The starting design was a nanobody modelled against a helicase superfamily 3 single-stranded DNA/RNA virus domain-containing protein. All structures and outcomes here were computed, and none was tested experimentally.

Target sequence: MVKLLIGKKGSGKTKTMLALANEMVEDSKGSVIFINKNQRLMCDLKHKIRVVCMEDFKHITNSDEYIGFIYGIISSDHDIETVFIDSILKHADIHEDNIPEFLDRLKKISNRYDIEFVVSLSVEKERLKTIDLSQFEILN

Starting nanobody, numbered sequentially: EVQLVESGGGLVQAGGSLRLFCAASGFTVSGYLMAWLRQAPGKRREWVALIIISGETLYADSVKDRFTISRDNAKNTVSLQMNSLKPEDTAIYFCARGFTRFALLWGQGTQVTVSS

A model of the two together, with the target as the first chain:
């Protein structure tokens, strides 16, 4: 399953993403991963959560490499339950025009490996009318 | 021992309302993310609504504007007000600590049946 938290910049999505991760991790049998662009959020996450900062992996520049990176994480930890990806449109070459295709690739991974994805997107309301996200579960 | 017990299910006509209750013992509901999920016959368990510690609520698109999750800290309960019920809402409803199918603490569930 791929769950989406959608809203414009400054709408509180990161605060909600942090709360969801922190408040569920104690009741998870497996691993919880939180992927962010930078390390500014490490102090805001419980130590049981594995934090991945994409700035530490500057060679990942496109969506295919990003998906390969996700597979690498999965291969190293067979107990992953939930992967949070905060602000996905700031990562690699992922943007509004290719986000439906990228999310569909996450959905295939989710089904194959039995992993939940929770992804936040900063999208302006006008732009949201032209992006088809109807195949994903919207949280807000 | 830590437990969740759901109640309030039953048979209701389409367009009607029900309120479900989840009683928690062994912990305080205000300290945790609490959720309702449901499972219809032959389908996967699906998320319905959640309330985080701060009191912020989130809803699945299928129930938005019809269902309301709330928390009563004095009674240590979580409830789900279900309005404008449809036959598609027929399912076993589960209270959980956590919001995915991987949550470790579930109630036994309460049956909701919506007749057309």
């Amino acid at each position: 399953m791929v769950k989406l938290l959608i809203g414009k910049k400054g709408s509180g999505k990161t605060k909600t993403m942090l709360a969801l991760a922190n408040e569920m991790v104690e009741d998870s049998k497996g691993s919880v991963i939180f992927i962010n662009k930078n390390q500014r959020l490490m102090c805001d996450l419980k130590h049981k959560i594995r934090v991945v900062c994409m700035e530490d992996f500057k060679h990942i520049t496109n969506s295919d490499e990003y998906i390969g990176f996700i597979y690498g994480i999965i291969s190293s930890d067979h107990d992953i339950e939930t992967v949070f990806i905060d602000s996905i449109l700031k990562h690699a070459d992922i943007h509004e025009d290719n986000i439906p295709e990228f999310l569909d690739r996450l959905k295939k991974i989710s089904n194959r490996y039995d992993i939940e994805f929770v992804v936040s997107l900063s999208v302006e309301k006008e732009r949201l009318k032209t992006i088809d996200l109807s195949q994903f579960e919207i949280l807000n | 021992e830590v437990q969740l017990v759901e109640s309030g299910g039953g048979l209701v006509q389409a367009g009607g309302s029900l309120r479900l209750f989840c009683a928690a013992s062994g912990f305080t509901v205000s300290g945790y993310l609490m959720a309702w999920l449901r499972q219809a016959p032959g389908k996967r368990r699906e998320w319905v609504a959640l309330i985080i510690i701060s009191g912020e609520t989130l809803y699945a698109d299928s129930v938005k504007d019809r269902f309301t999750i709330s928390r009563d800290n004095a009674k240590n309960t979580v409830s789900l007000q279900m309005n404008s019920l449809k036959p598609e809402d027929t399912a076993i409803y589960f209270c959980a600590r956590g919001f995915t199918r991987f949550a470790l603490l579930w109630g036994q569930g309460t049956q909701v049946t919506v007749s057309s």

The binder's Leu33 in CDR1 and Leu50, Ile52 and Ile53 in CDR2 lay along a target helix carrying Leu20 and Glu23. In CDR3, Phe99 nestled among target Lys3, Leu20, Met24 and Val118. Binder Arg97 formed a salt bridge with target Asp27, and binder Arg101 paired with target Asp114 and Glu116. Each candidate carried mutations of the template, the best binder found up to that point.

## Candidate 1

The predicted effect of p.Leu50Asn + p.Ile52Tyr + p.Glu56Leu on binding, judged against the template, was a large reduction. No reliable pose emerged. Leu50 had covered target Leu20, which polar asparagine would probably suit poorly. Tyrosine also added bulk beside target Glu23, and Leu56 could not reproduce glutamate's hydrogen bond to target Thr16.

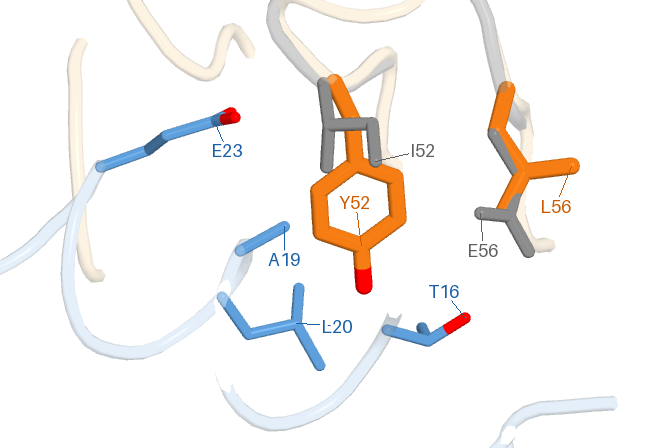
Mutations p.Ile52Tyr + p.Glu56Leu overlaid on the template pose, with old side chains gray, new ones orange, and target Thr16, Ala19, Leu20 and Glu23 blue. In every panel, a dashed line is a polar contact in that particular model; the text goes by what most predictions agree on, which may be fewer bonds.

## Candidate 2

With p.Gly31Ser + p.Ile52Leu + p.Leu104Asp, predicted binding deteriorated sharply, and the placement became uncertain. Gly31 had made no consistent contact, while Ile52 had rested on target Glu23. Leu104 had lain against target Asp27 and Lys29, so aspartate may have introduced repulsion from Asp27.

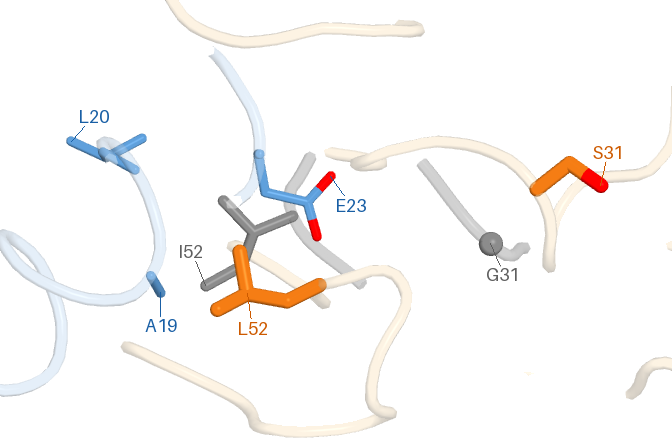
Mutations p.Gly31Ser + p.Ile52Leu near target Ala19, Leu20 and Glu23.

## Candidate 3

Adding p.Tyr32His + p.Ile52Met + p.Arg101Gln was expected to make binding tighter. His32 hydrogen-bonded to target Asp27, which tyrosine had only grazed. Long, flexible Met52 reached target Ala19 and Leu20 as well as Glu23. Gln101 traded arginine's salt bridges for a hydrogen bond to target Glu116. The new contacts apparently outweighed this and other losses, including binder Glu56's bond to target Thr16. This candidate became the template.

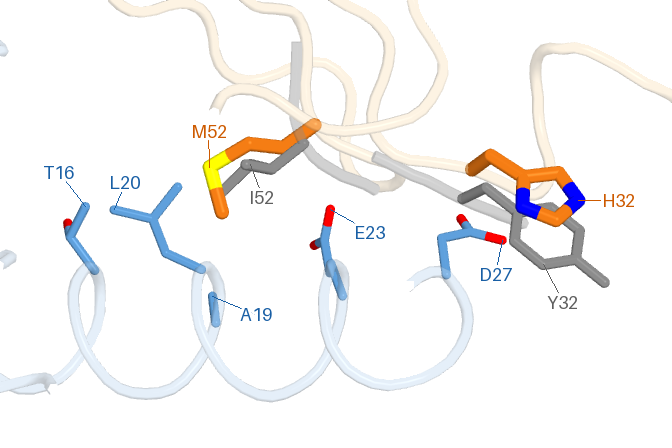
Mutations p.Tyr32His + p.Ile52Met with target Ala19, Leu20, Glu23 and Asp27.

## Candidate 4

Relative to the template, p.Phe99Gly + p.Phe102Thr + p.Leu104Ala made the modelled interaction much weaker, with no dependable pose. All three side chains shrank. Glycine removed the ring lying against target Leu20, Met24 and Val118, while threonine and alanine offered less surface to target Glu81 and Asp27, respectively. Lost packing was the likely cause.

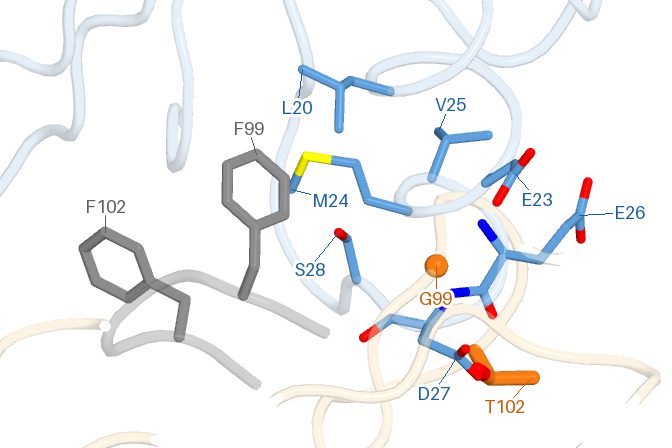
Mutations p.Phe99Gly + p.Phe102Thr overlaid on the template pose, with target Leu20, Met24 and Asp27.

## Candidate 5

Predicted affinity for the p.Ile53Ala + p.Tyr59Phe variant went down. Ala53 kept the backbone hydrogen bond to target Glu23 but lost isoleucine's packing against it, which may explain the decline. Phe59, like tyrosine, merely brushed target Ile138, Leu139 and Asn140.

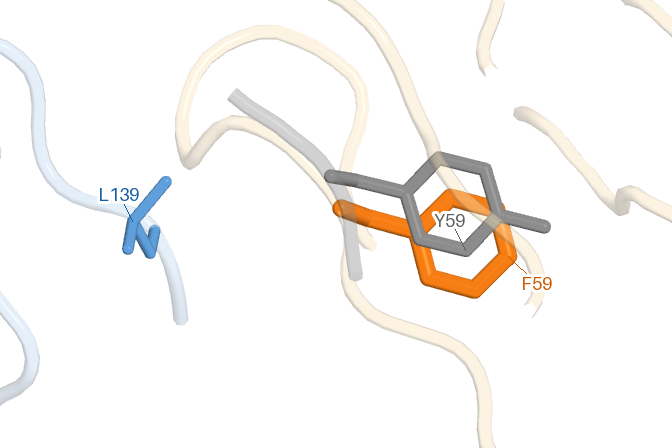
Mutation p.Tyr59Phe beside target Leu139.

## Candidate 6

The p.His32Arg + p.Met52Arg variant was predicted to lose much of its affinity and could not be placed reliably. Arginines might seem suited to target Asp27 and Glu23. However, His32 had already bonded to Asp27, and Met52 had also covered nonpolar target Ala19 and Leu20, where a charged group was probably unwelcome.

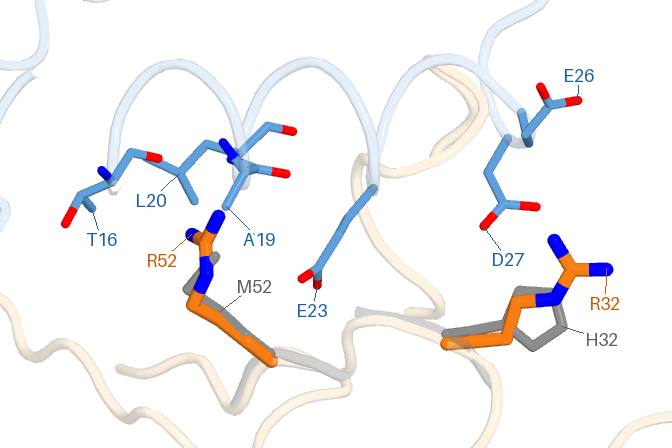
Mutations p.His32Arg + p.Met52Arg overlaid on the template pose, near target Ala19, Leu20, Glu23 and Asp27.

## Candidate 7

The computed effect of p.Val29Phe + p.Met52Ile + p.Gln101Arg on binding was a reduction. Position 29 stayed clear of the target. Arg101 recovered its salt bridges to target Asp114 and Glu116, but Ile52 retained only target Glu23, giving up Ala19 and Leu20. This suggested that covering the helix mattered more than pairing those charges, although no mutation was tested alone.

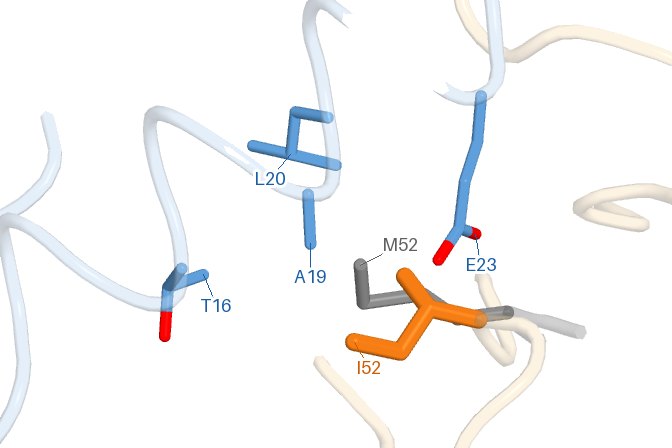
Mutation p.Met52Ile beside target Ala19, Leu20 and Glu23.

## Candidate 8

For p.Ser54Trp + p.Tyr59Leu + p.Leu104Gly, modelled binding deteriorated greatly, leaving no trustworthy pose. Ser54 and Tyr59 had only skimmed the target, although tryptophan may have crowded target Glu23. Glycine removed the side chain that had lain along target Asp27, Ser28 and Lys29.

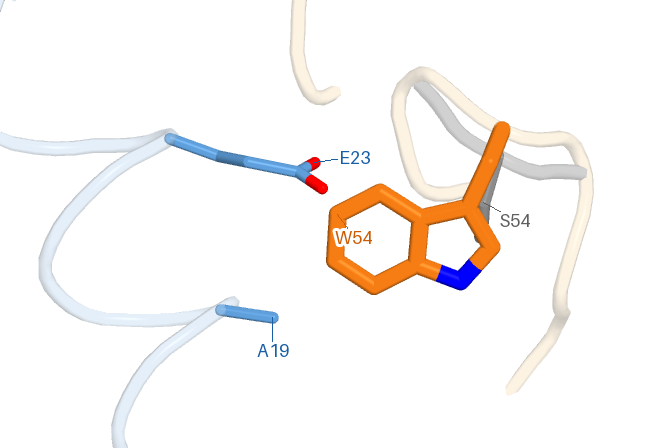
Mutation p.Ser54Trp overlaid on the template pose, near target Ala19 and Glu23.

## Candidate 9

Introducing p.Leu50Ile + p.Ile53Leu + p.Phe99Tyr was expected to make binding far weaker. Conservative as these mutations looked, the pose became uncertain. The first two shifted side-chain branching against target Leu20 and Glu23. Tyr99 brought a hydroxyl toward largely nonpolar target Leu20, Met24 and Val118, where it may have lacked room or a partner.

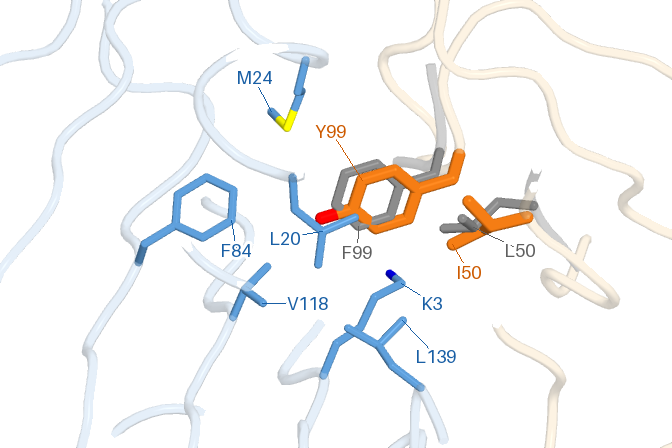
Mutations p.Leu50Ile + p.Phe99Tyr among target Leu20, Met24, Phe84 and Val118.

## Candidate 10

Compared with the template, p.Leu50Ile + p.Leu58Gly + p.Phe99Tyr made the predicted interaction much weaker, again without a credible pose. Glycine removed the side chain that had met target Leu139. With Ile53 intact this time, suspicion fell on the two repeated mutations around target Leu20.

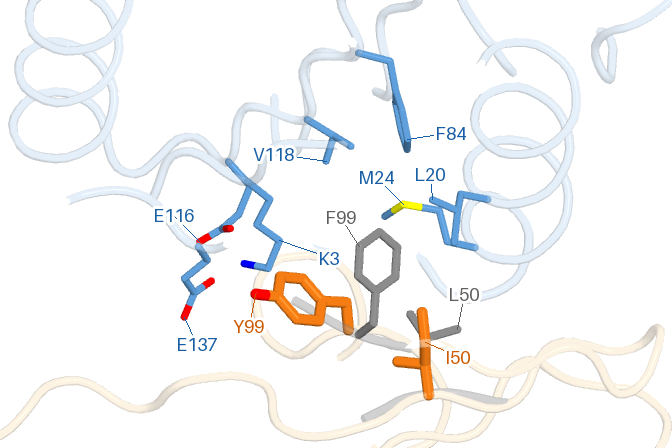
Mutations p.Leu50Ile + p.Phe99Tyr overlaid on the template pose, with target Leu20, Met24 and Val118.

## Candidate 11

Predicted affinity for p.Phe99Tyr + p.Thr100Ile fell steeply, and no convincing pose was found. Isoleucine replaced a small polar residue against target Glu116, which may have contributed. Still, Tyr99 was common to three large losses, strengthening the inference that its hydroxyl fitted poorly.

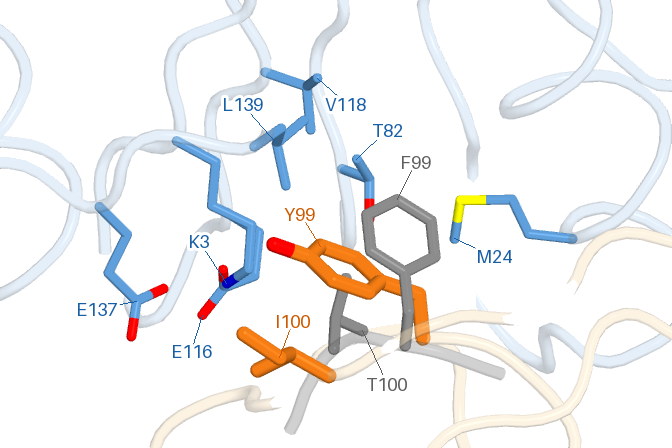
Mutations p.Phe99Tyr + p.Thr100Ile overlaid on the template pose, near target Met24, Glu116 and Val118.

## Candidate 12

The p.Met34Ile + p.Phe102His + p.Leu104Lys variant was predicted to gain affinity. Position 34 made no lasting contact. His102 still lay against target Glu81 and Asp114 and added a hydrogen bond to the Asp114 backbone. Lys104 preserved leucine's packing along target Asp27 to Lys29 and hydrogen-bonded to the backbone of target Glu26 and Asp27. Binder Phe99 also reached target Phe84. Both new interface residues combined packing with polarity, plausibly suiting these acidic loops. This candidate became the template.

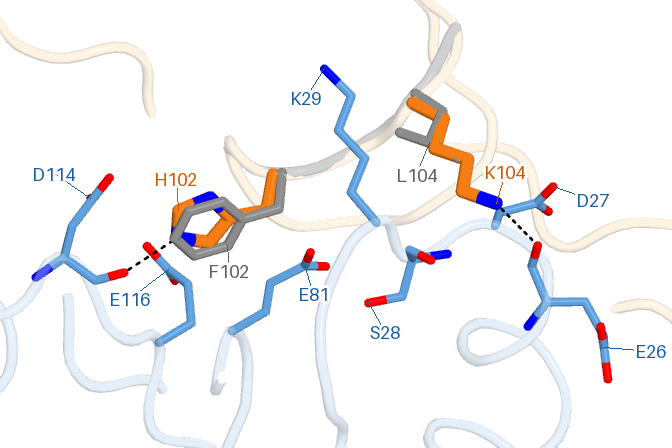
Mutations p.Phe102His + p.Leu104Lys with target Glu26, Asp27, Glu81 and Asp114.

## Candidate 13

Judged against the template, the predicted effect of p.Ile53Tyr + p.Leu58Phe + p.Lys104Asn was a reduction in binding. Tyr53 kept both contacts with target Glu23, while position 58 moved from target Leu20 to Thr16. The shorter Asn104 held target Asp27 but lost Glu26, Ser28 and Lys29, and binder Phe99 left target Phe84. Reduced coverage probably contributed.

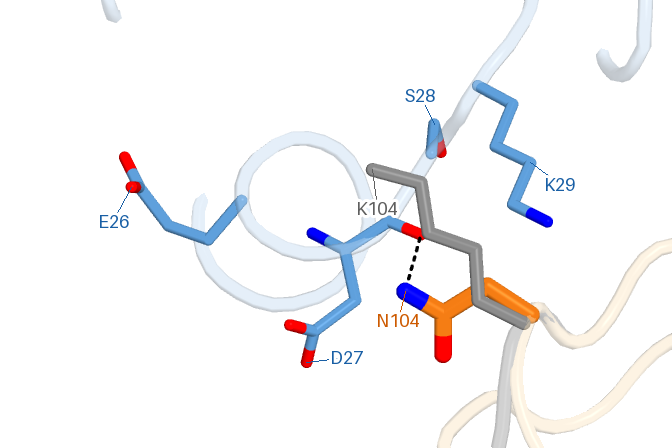
Mutation p.Lys104Asn beside target Glu26, Asp27, Ser28 and Lys29.

## Candidate 14

With p.Met52Leu + p.His102Phe + p.Lys104Thr, computed binding deteriorated markedly, and the pose was unresolved. Phenylalanine could not make histidine's hydrogen bond to target Asp114, though earlier templates had tolerated it. Threonine was probably too short to span the target's Asp27 loop, and leucine may have lacked methionine's reach across the helix.

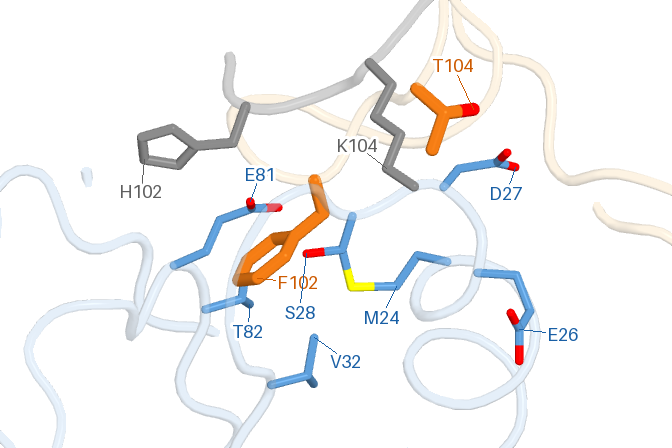
Mutations p.His102Phe + p.Lys104Thr overlaid on the template pose, near target Glu26, Asp27 and Glu81.

## Candidate 15

Adding p.Glu56Lys + p.Gln101Thr was expected to tighten binding. Lys56 hydrogen-bonded to target Thr16, which glutamate had scarcely reached in the template. Thr101 bonded to target Glu116, whereas glutamine had by then been bonding to Asp114. Binder His32 lost its bond to target Asp27. Replacing a negative charge with a positive one may also have suited this acidic surface. Both mutations were carried forward.

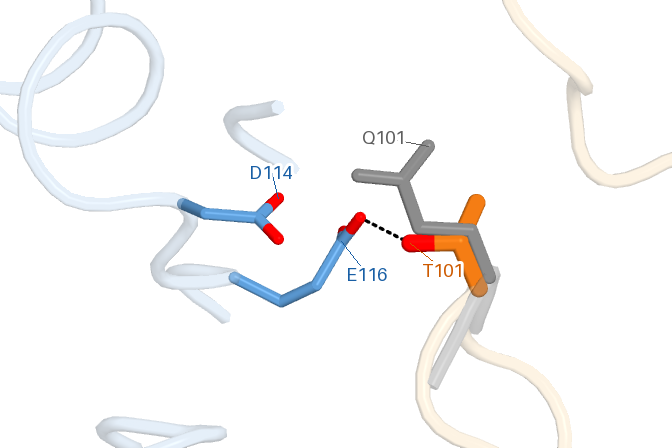
Mutation p.Gln101Thr beside target Asp114 and Glu116.

## Candidate 16

Relative to the template, p.Leu50Phe + p.Ile53Asn + p.His102Arg made the predicted interaction far weaker. Phe50 and Asn53 maintained contact with target Leu20 and Glu23, respectively. Arg102 kept target Glu81 but left Asp114 and Glu116, bonding instead to the target's Ile80 backbone. Binder Thr101 and Trp47 lost hydrogen bonds to target Glu116 and Glu137. These losses apparently outweighed small gains elsewhere, including binder His32's restored bond to target Asp27.

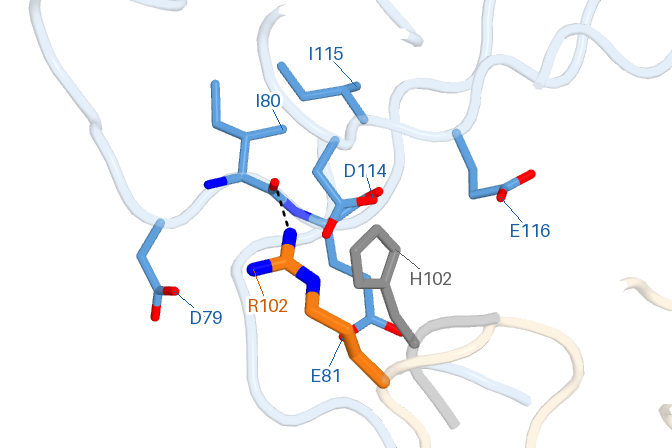
Mutation p.His102Arg among target Ile80, Glu81, Asp114 and Glu116.

## The resulting design

Candidate 15 was the best overall, with a confidently modelled interface and predicted binding far better than at the start. It carried p.Tyr32His + p.Met34Ile + p.Ile52Met + p.Glu56Lys + p.Arg101Thr + p.Phe102His + p.Leu104Lys.

Final sequence: EVQLVESGGGLVQAGGSLRLFCAASGFTVSGHLIAWLRQAPGKRREWVALIMISGKTLYADSVKDRFTISRDNAKNTVSLQMNSLKPEDTAIYFCARGFTTHAKLWGQGTQVTVSS

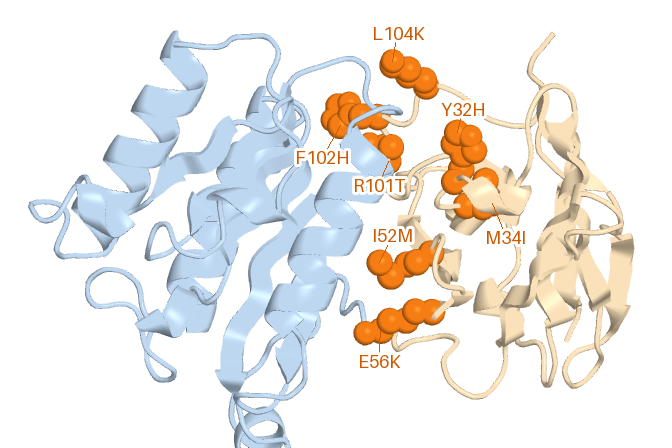
The final complex, with the target pale blue, the binder pale orange, and side chains differing from the start as orange spheres.

The predictions favored a nonpolar center surrounded by polar contacts, though mutations always came in groups and individual roles remained inferences. In the center, binder Phe99 lay among target Lys3, Leu20, Met24, Phe84 and Val118. Leucines at binder positions 50 and 58 covered target Leu20, flexible Met52 spanned the helix, and Ile53 supplied packing and a backbone bond to target Glu23.

Around this center, the favored binder residues were Arg97 for a salt bridge to target Asp27, long Lys104 along the same loop, and hydrogen-bonding Lys56, Thr101 and His102 facing target Thr16, Glu116 and Asp114, respectively. Framework Trp47 held the far edge at target Glu137 and Leu139.

The predictions argued against tyrosine or glycine at binder position 99, replacing Leu50, and short or acidic side chains at 104. Positive charge alone was no guide: candidates that introduced arginine at 32, 52, 101 or 102 all fared worse, suggesting that a side chain had to fit the surface as well as complement its charge.